Designing a minibinder against a VapC45 PIN like domain

A tryptophan is the most distinctive residue of this site on the VapC45 PIN like domain-containing protein from Sphaerotilaceae. Its broad indole ring lies on a largely helical surface, along with a histidine and several nonpolar side chains.

Target sequence: MALNLKFLFDNNLSPHLAAGMAEFSKTDVRVAQVVHLRSRFAANTPDEIWLPALATEGGWSIISCDQFKKTTAERELVRRHGLCVFVLDKQWAGKPFWEMSANFVTWWPTILGVAELTSKAAYRVPYKRQGQKTLEQIRA

Starting minibinder, 68 residues: SAELAFYRRRRQAVREGLKKKGMTDAEDDSNKVTNDGTDDAEFSALLVLYAYYSLKVKESEEAEAAAQ

Folding the sequences together gives this model.
Amino acid sequence: MALNLKFLFDNNLSPHLAAGMAEFSKTDVRVAQVVHLRSRFAANTPDEIWLPALATEGGWSIISCDQFKKTTAERELVRRHGLCVFVLDKQWAGKPFWEMSANFVTWWPTILGVAELTSKAAYRVPYKRQGQKTLEQIRA
Amino acid sequence: SAELAFYRRRRQAVREGLKKKGMTDAEDDSNKVTNDGTDDAEFSALLVLYAYYSLKVKESEEAEAAAQ
Repeated sequence: MALNLKFLFDNNLSPHLAAGMAEFSKTDVRVAQVVHLRSRFAANTPDEIWLPALATEGGWSIISCDQFKKTTAERELVRRHGLCVFVLDKQWAGKPFWEMSANFVTWWPTILGVAELTSKAAYRVPYKRQGQKTLEQIRA
Repeated sequence: SAELAFYRRRRQAVREGLKKKGMTDAEDDSNKVTNDGTDDAEFSALLVLYAYYSLKVKESEEAEAAAQ
């Protein structure tokens, strides 16, 4: 059996995007789950509850937007517990659903490849993919 | 080209599926899709496919225009 990769899309991303990527990933043996935060946790669940829960399960990567900064406590929990984070950079800001979703799909194979190889790192996802096969590592 | 024809057919099939599931003409033509409801995973998948195939059509059209 390959990896047991799990992805959580944070609240600032469309639930439709997360559900669509879950559907597309059903045939990829590396991928066990793709969920949106709201499908796993009730509205207003504190970060201090859901971040440790994901860390305890293991194998989770978070998809998030750069325009929504994380608190120092959130960043420390991500680092301490070995969560992987893919940060959609500032160029994604203001993109409507159709445009951002289409570009996100082009990045999905690269995100899967990076998540397969790493665990305690944050990566920047640029808006337009121009053939890149990897991502720039950044500080969480 | 065969590639452009393929993506156009796929986009149209997905669009018809979306309309059968209740996507309005306004949503089809707008830059905004509502964030309500993900209890229909097929609808969400069709939305993302529609976005993707629309991009591929645009890229293929641009490539053909550049070759002429």

In the starting design, binder helix 3 lay across target H16, F24, F97, W98 and A102, while the preceding loop reached target S14, P15 and H16 as well as the W98 region. All structures and binding outcomes here were computed, with no measured affinities to back them. Each variant was made from the running best, initially the starting design, and compared with it.

1. L47Q/Y52F altered binder helix 3, where L47 had rested against target H16, F97 and W98, and Y52 against target V105. The pair was predicted to diminish binding sharply, and the binder could not be placed reliably. A polar amide among aromatic rings was a plausible cause, although the lost tyrosine hydroxyl may also have mattered.

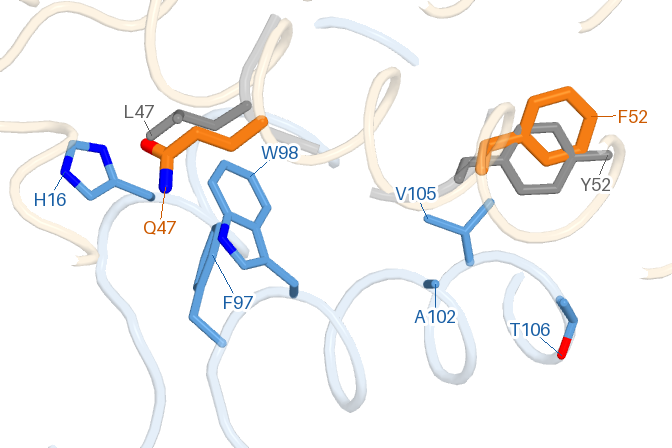
L47Q/Y52F overlaid on the earlier pose, with old side chains in gray, new ones in orange, and target residues including H16, F97, W98 and V105 in blue. Throughout, dashed lines are the polar contacts of just the one model drawn; the text counts only contacts that most of the models share.

2. In F43S/V48M, the replaced helix 3 residues had contacted target H16 (from F43) and target L17 and F24 (from V48). Predicted binding fell steeply, leaving no dependable arrangement of the complex. Serine may have uncovered the histidine, or methionine may have been too long for the space valine occupied.

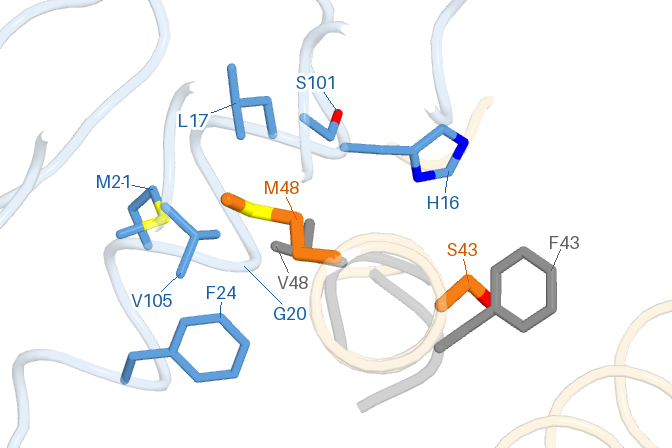
F43S/V48M superimposed on the earlier pose, near target H16, L17 and F24.

3. M23G/A51L changed a binder loop methionine that touched target W98 and a helix 3 alanine lying against target W98 and A102. This variant was predicted to diminish binding greatly, and its position on the target was uncertain. Leucine could have crowded a close approach between helices, but that effect could not be separated from the removal of methionine.

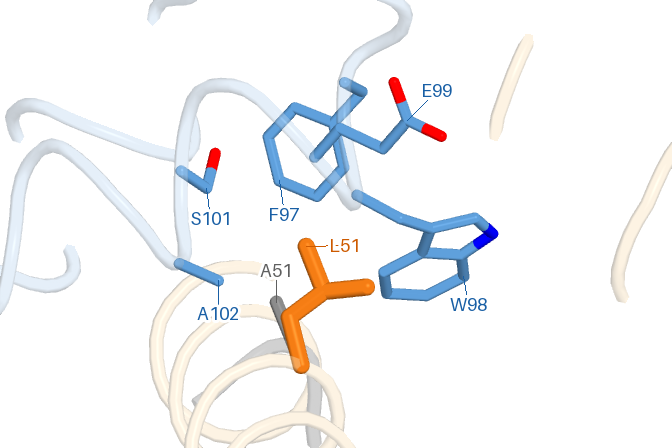
A51L overlaid on the earlier pose, beside target W98, S101 and A102.

4. S44Y/Y52F replaced a helix 3 serine that hydrogen-bonded to target H16 and touched A19, along with the tyrosine beside target V105. A large loss of binding was predicted, with no trustworthy geometry. A bulky ring probably fitted poorly in place of serine. However, Y52F was shared with variant 1 and never tested alone, so it remained a possible cause in both.

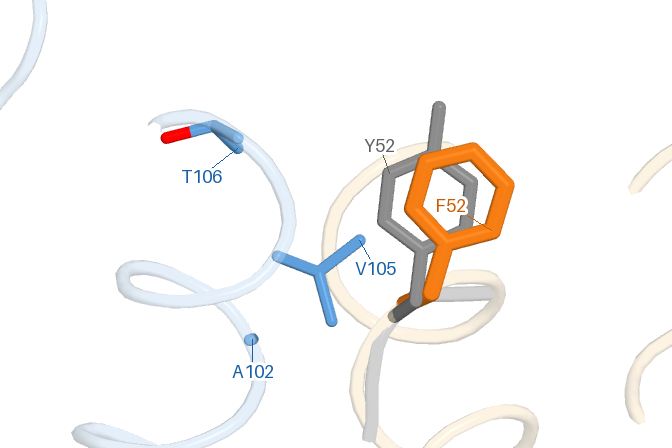
Y52F on the earlier pose, with target A102, V105 and T106.

5. E42R/V48D reversed the charge of a helix 3 residue with no consistent target contact and replaced the valine against target L17 and F24. Together they were predicted to diminish binding severely, and no reliable complex emerged. Burying a carboxylate among nonpolar groups is costly, which made V48D the likelier cause.

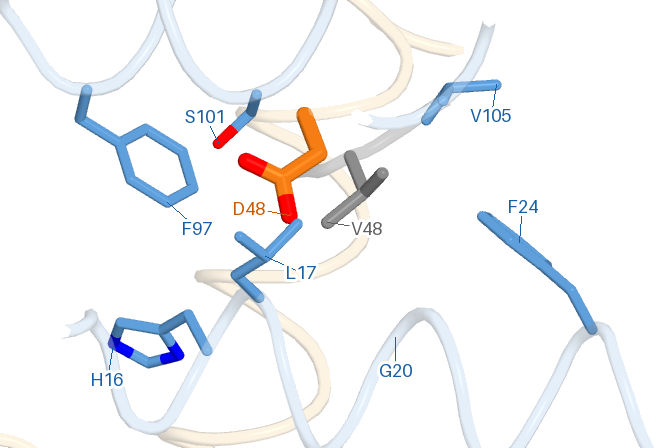
V48D superimposed on the earlier pose, among target L17, F24 and F97.

6. N35D stood alone, at a binder loop residue that had hydrogen-bonded to target S14 and lain against S14 and P15. It was predicted to boost binding greatly, and the variant became the running best. D35 kept only the P15 contact, so the immediate contacts did not explain the gain. Attraction between the new negative charge and nearby target R38 was a reasonable inference.

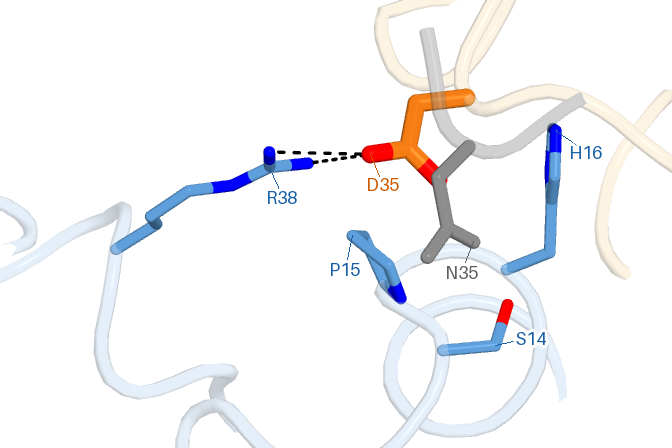
N35D beside target S14, P15, H16 and R38.

7. D35Q/T38H changed the same loop, where D35 touched target P15 and T38 touched target P15 and H16. Modelled binding dropped far below that of the running best, and the binder's placement became unclear. Glutamine removed the charge and histidine added bulk, either of which might have disturbed the loop's fit.

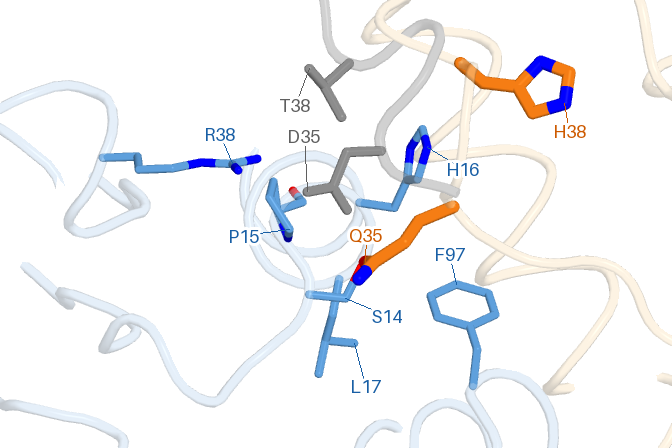
D35Q/T38H overlaid on the earlier pose, near target P15, H16 and R38.

8. D28I/N31G replaced a helix 2 aspartate that had no lasting target contact and a loop asparagine that touched target P96 and W98, hydrogen-bonding to the latter. The pair was predicted to boost binding and joined N35D in the running best. I28 made a backbone hydrogen bond with target W98, G31 only grazed target F97 and W98, and binder Y52 lost a contact with target T106. Glycine may have let the chain settle differently around the tryptophan, though neither substitution could be credited alone.

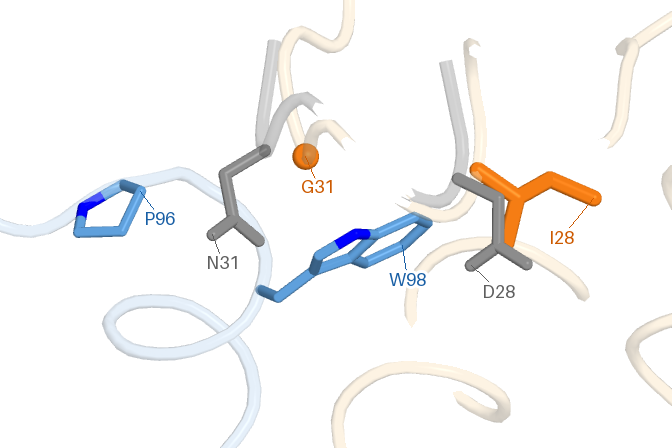
D28I/N31G with target P96 and W98.

9. D36S/L55S involved a loop residue with a backbone hydrogen bond to target H16 and a helix 3 leucine against target A102. Predicted binding was essentially unchanged, so the running best stayed. S36 kept the backbone bond, while S55 only brushed A102. Neither original side chain appeared essential, unless opposing effects had cancelled.

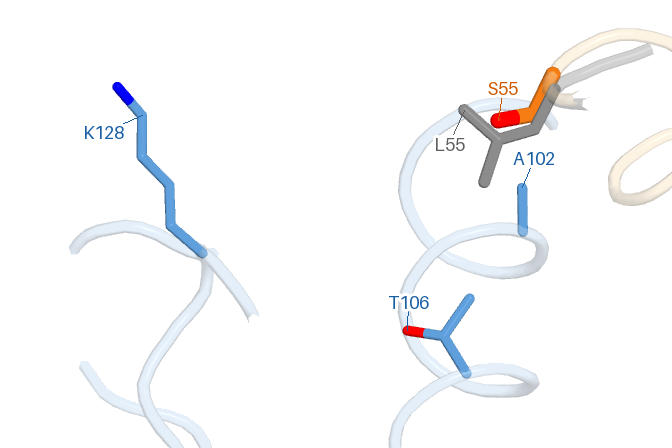
L55S near target A102, T106 and K128.

10. V48I added a carbon to the helix 3 valine that met target L17 and F24. It made little difference to predicted binding and was not kept. I48 retained those contacts and also reached target F97. The position evidently tolerated a slightly larger branched hydrophobe, but the extra contact brought no clear benefit.

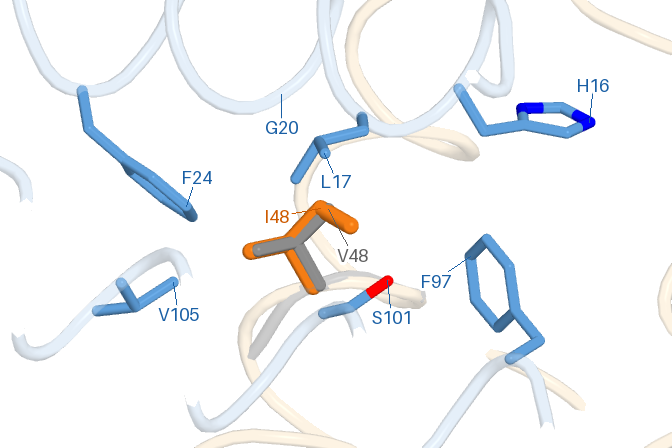
V48I among target L17, F24 and F97.

11. T38N/S44Q introduced amides at loop T38, which had touched target P15 and H16, and helix 3 S44, which had hydrogen-bonded to H16 and touched target A19. The combination was predicted to diminish binding strongly, and the new contacts could not be assigned with confidence. As in variant 4, a larger residue at binder position 44 may have lacked room, although both variants carried a second substitution.

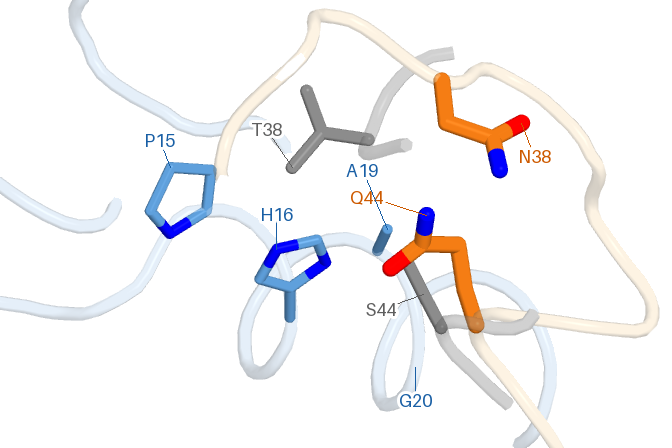
T38N/S44Q with target P15, H16, A19 and G20.

12. G37T/L49I changed a loop glycine that skimmed target H16 and a helix 3 leucine resting on target F24. Binding was predicted to diminish. I49 still met F24 and T37 lightly touched target P15 and R38. Elsewhere, binder D35 lost the salt bridge it made with target R38 in the running best, and binder T38 lost its contact with P15. This suggested that threonine had reshaped the loop, without excluding a cost from L49I.

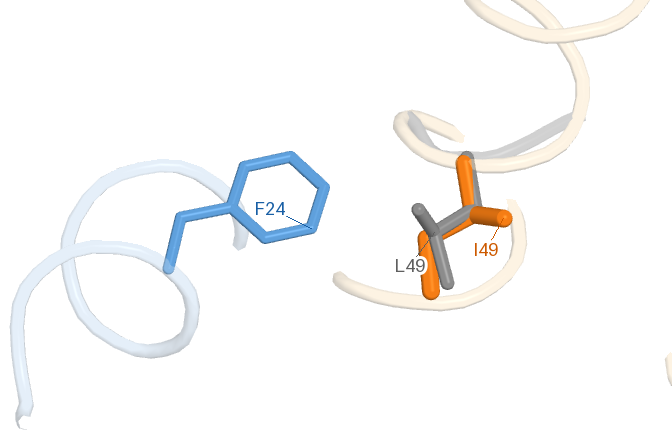
L49I beside target F24.

13. Y52T/L55I placed beta-branched residues in helix 3, where Y52 had contacted target V105 and L55 target A102. The prediction was for diminished binding. T52 made only glancing contact with A102 and V105, whereas I55 stayed against A102. Since position 55 had accepted serine in variant 9, loss of the aromatic ring seemed the likelier cause, though beta branching can also destabilize a helix.

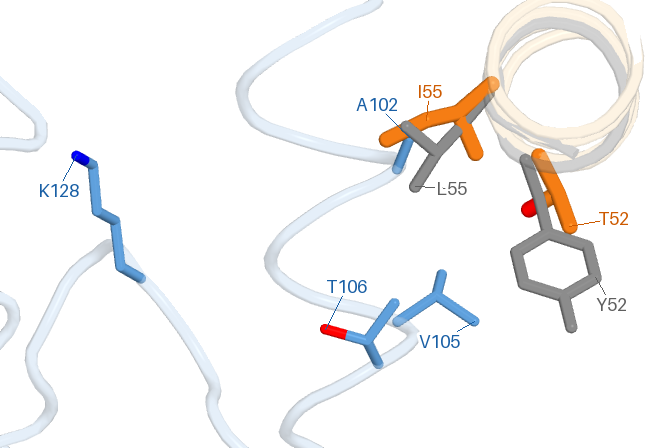
Y52T/L55I near target A102, V105 and T106.

14. E59D shortened a helix 3 side chain that had no persistent contact with the target. Computed binding stayed about level, and the substitution was not carried forward. D59 also found no regular partner, as might be expected for a conservative change beyond the main interface.

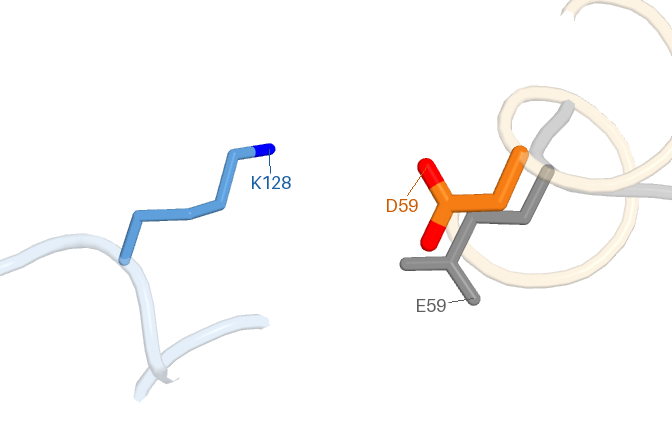
E59D with target K128.

15. A41S/L47F altered helix 3 at the alanine touching target E23 and the leucine set against target H16, F97 and W98. The variant was predicted to diminish binding heavily and gave no dependable placement. Phenylalanine may have been too large and rigid here. Together with variant 1, this suggested that position 47 needed both the shape and the nonpolar character of leucine, although neither variant isolated it.

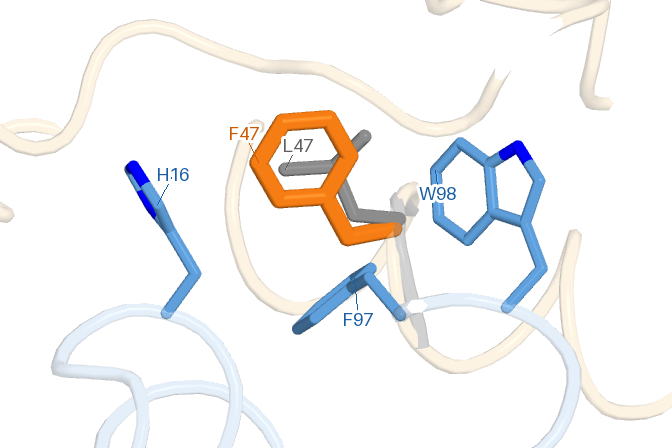
L47F beside target H16, F97 and W98.

16. L18R put a charge in binder helix 1, at a leucine that made only marginal contact with target W98. This single substitution was predicted to diminish binding greatly. R18 still only brushed W98, but binder I28 lost its backbone hydrogen bond to that residue, and binder A41 and A51 lost contacts with target E23 and S101, respectively. Leucine probably supported the binder's own fold, holding other residues in position.

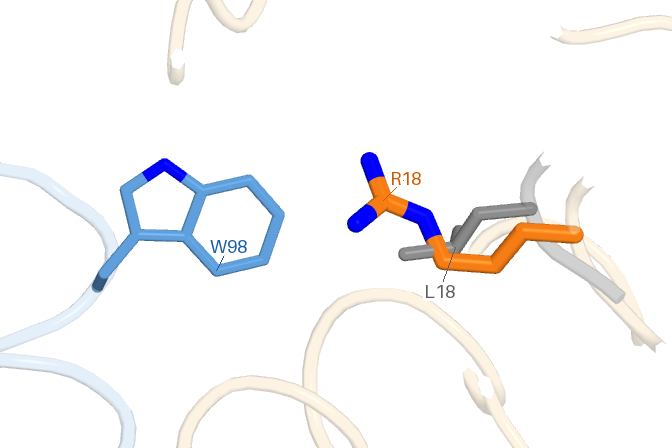
L18R near target W98.

The best design overall was variant 8, carrying D28I/N31G/N35D. It was predicted to bind far better than the start, and its interface was modelled with confidence.

Final sequence: SAELAFYRRRRQAVREGLKKKGMTDAEIDSGKVTDDGTDDAEFSALLVLYAYYSLKVKESEEAEAAAQ

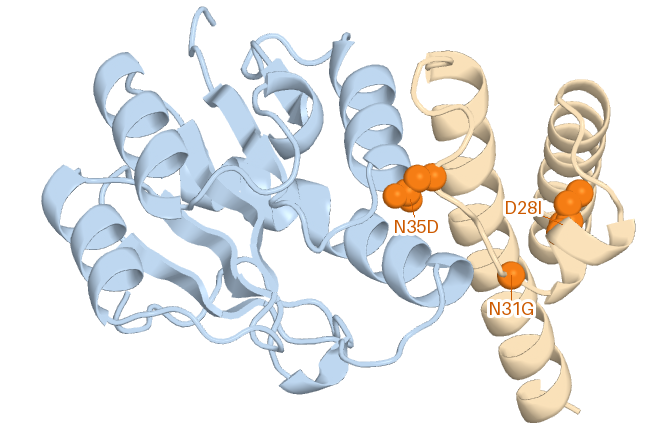
The whole final complex, with the target in pale blue, the binder in pale orange, and side chains that differ from the start as orange spheres.

The predictions favored a binder that laid a closely fitting, mostly nonpolar helix across this target. On that helix, L47 met target H16, F97 and W98, valine or isoleucine at position 48 met target L17 and F24, a small A51 lay against target W98 and A102, and an aromatic Y52 reached target V105. Binder F43 and a small, hydrogen-bonding S44 attended target H16. Most of these preferences were inferred from paired substitutions and remained tentative.

Outside that helix, the clearest preference was for aspartate at binder position 35, which paired with target R38 in the final model. The predictions also favored I28 and G31 together near target W98, and the best design kept G37, T38 and the backbone hydrogen bonds from binder positions 34 and 36 to target H16. Binder positions 36, 55 and 59 appeared tolerant of side-chain change. The changes to avoid, as far as the predictions showed, were added bulk at binder positions 44 and 51, polar or differently shaped residues at 47, charged or long ones at 48, and arginine in place of the supporting L18.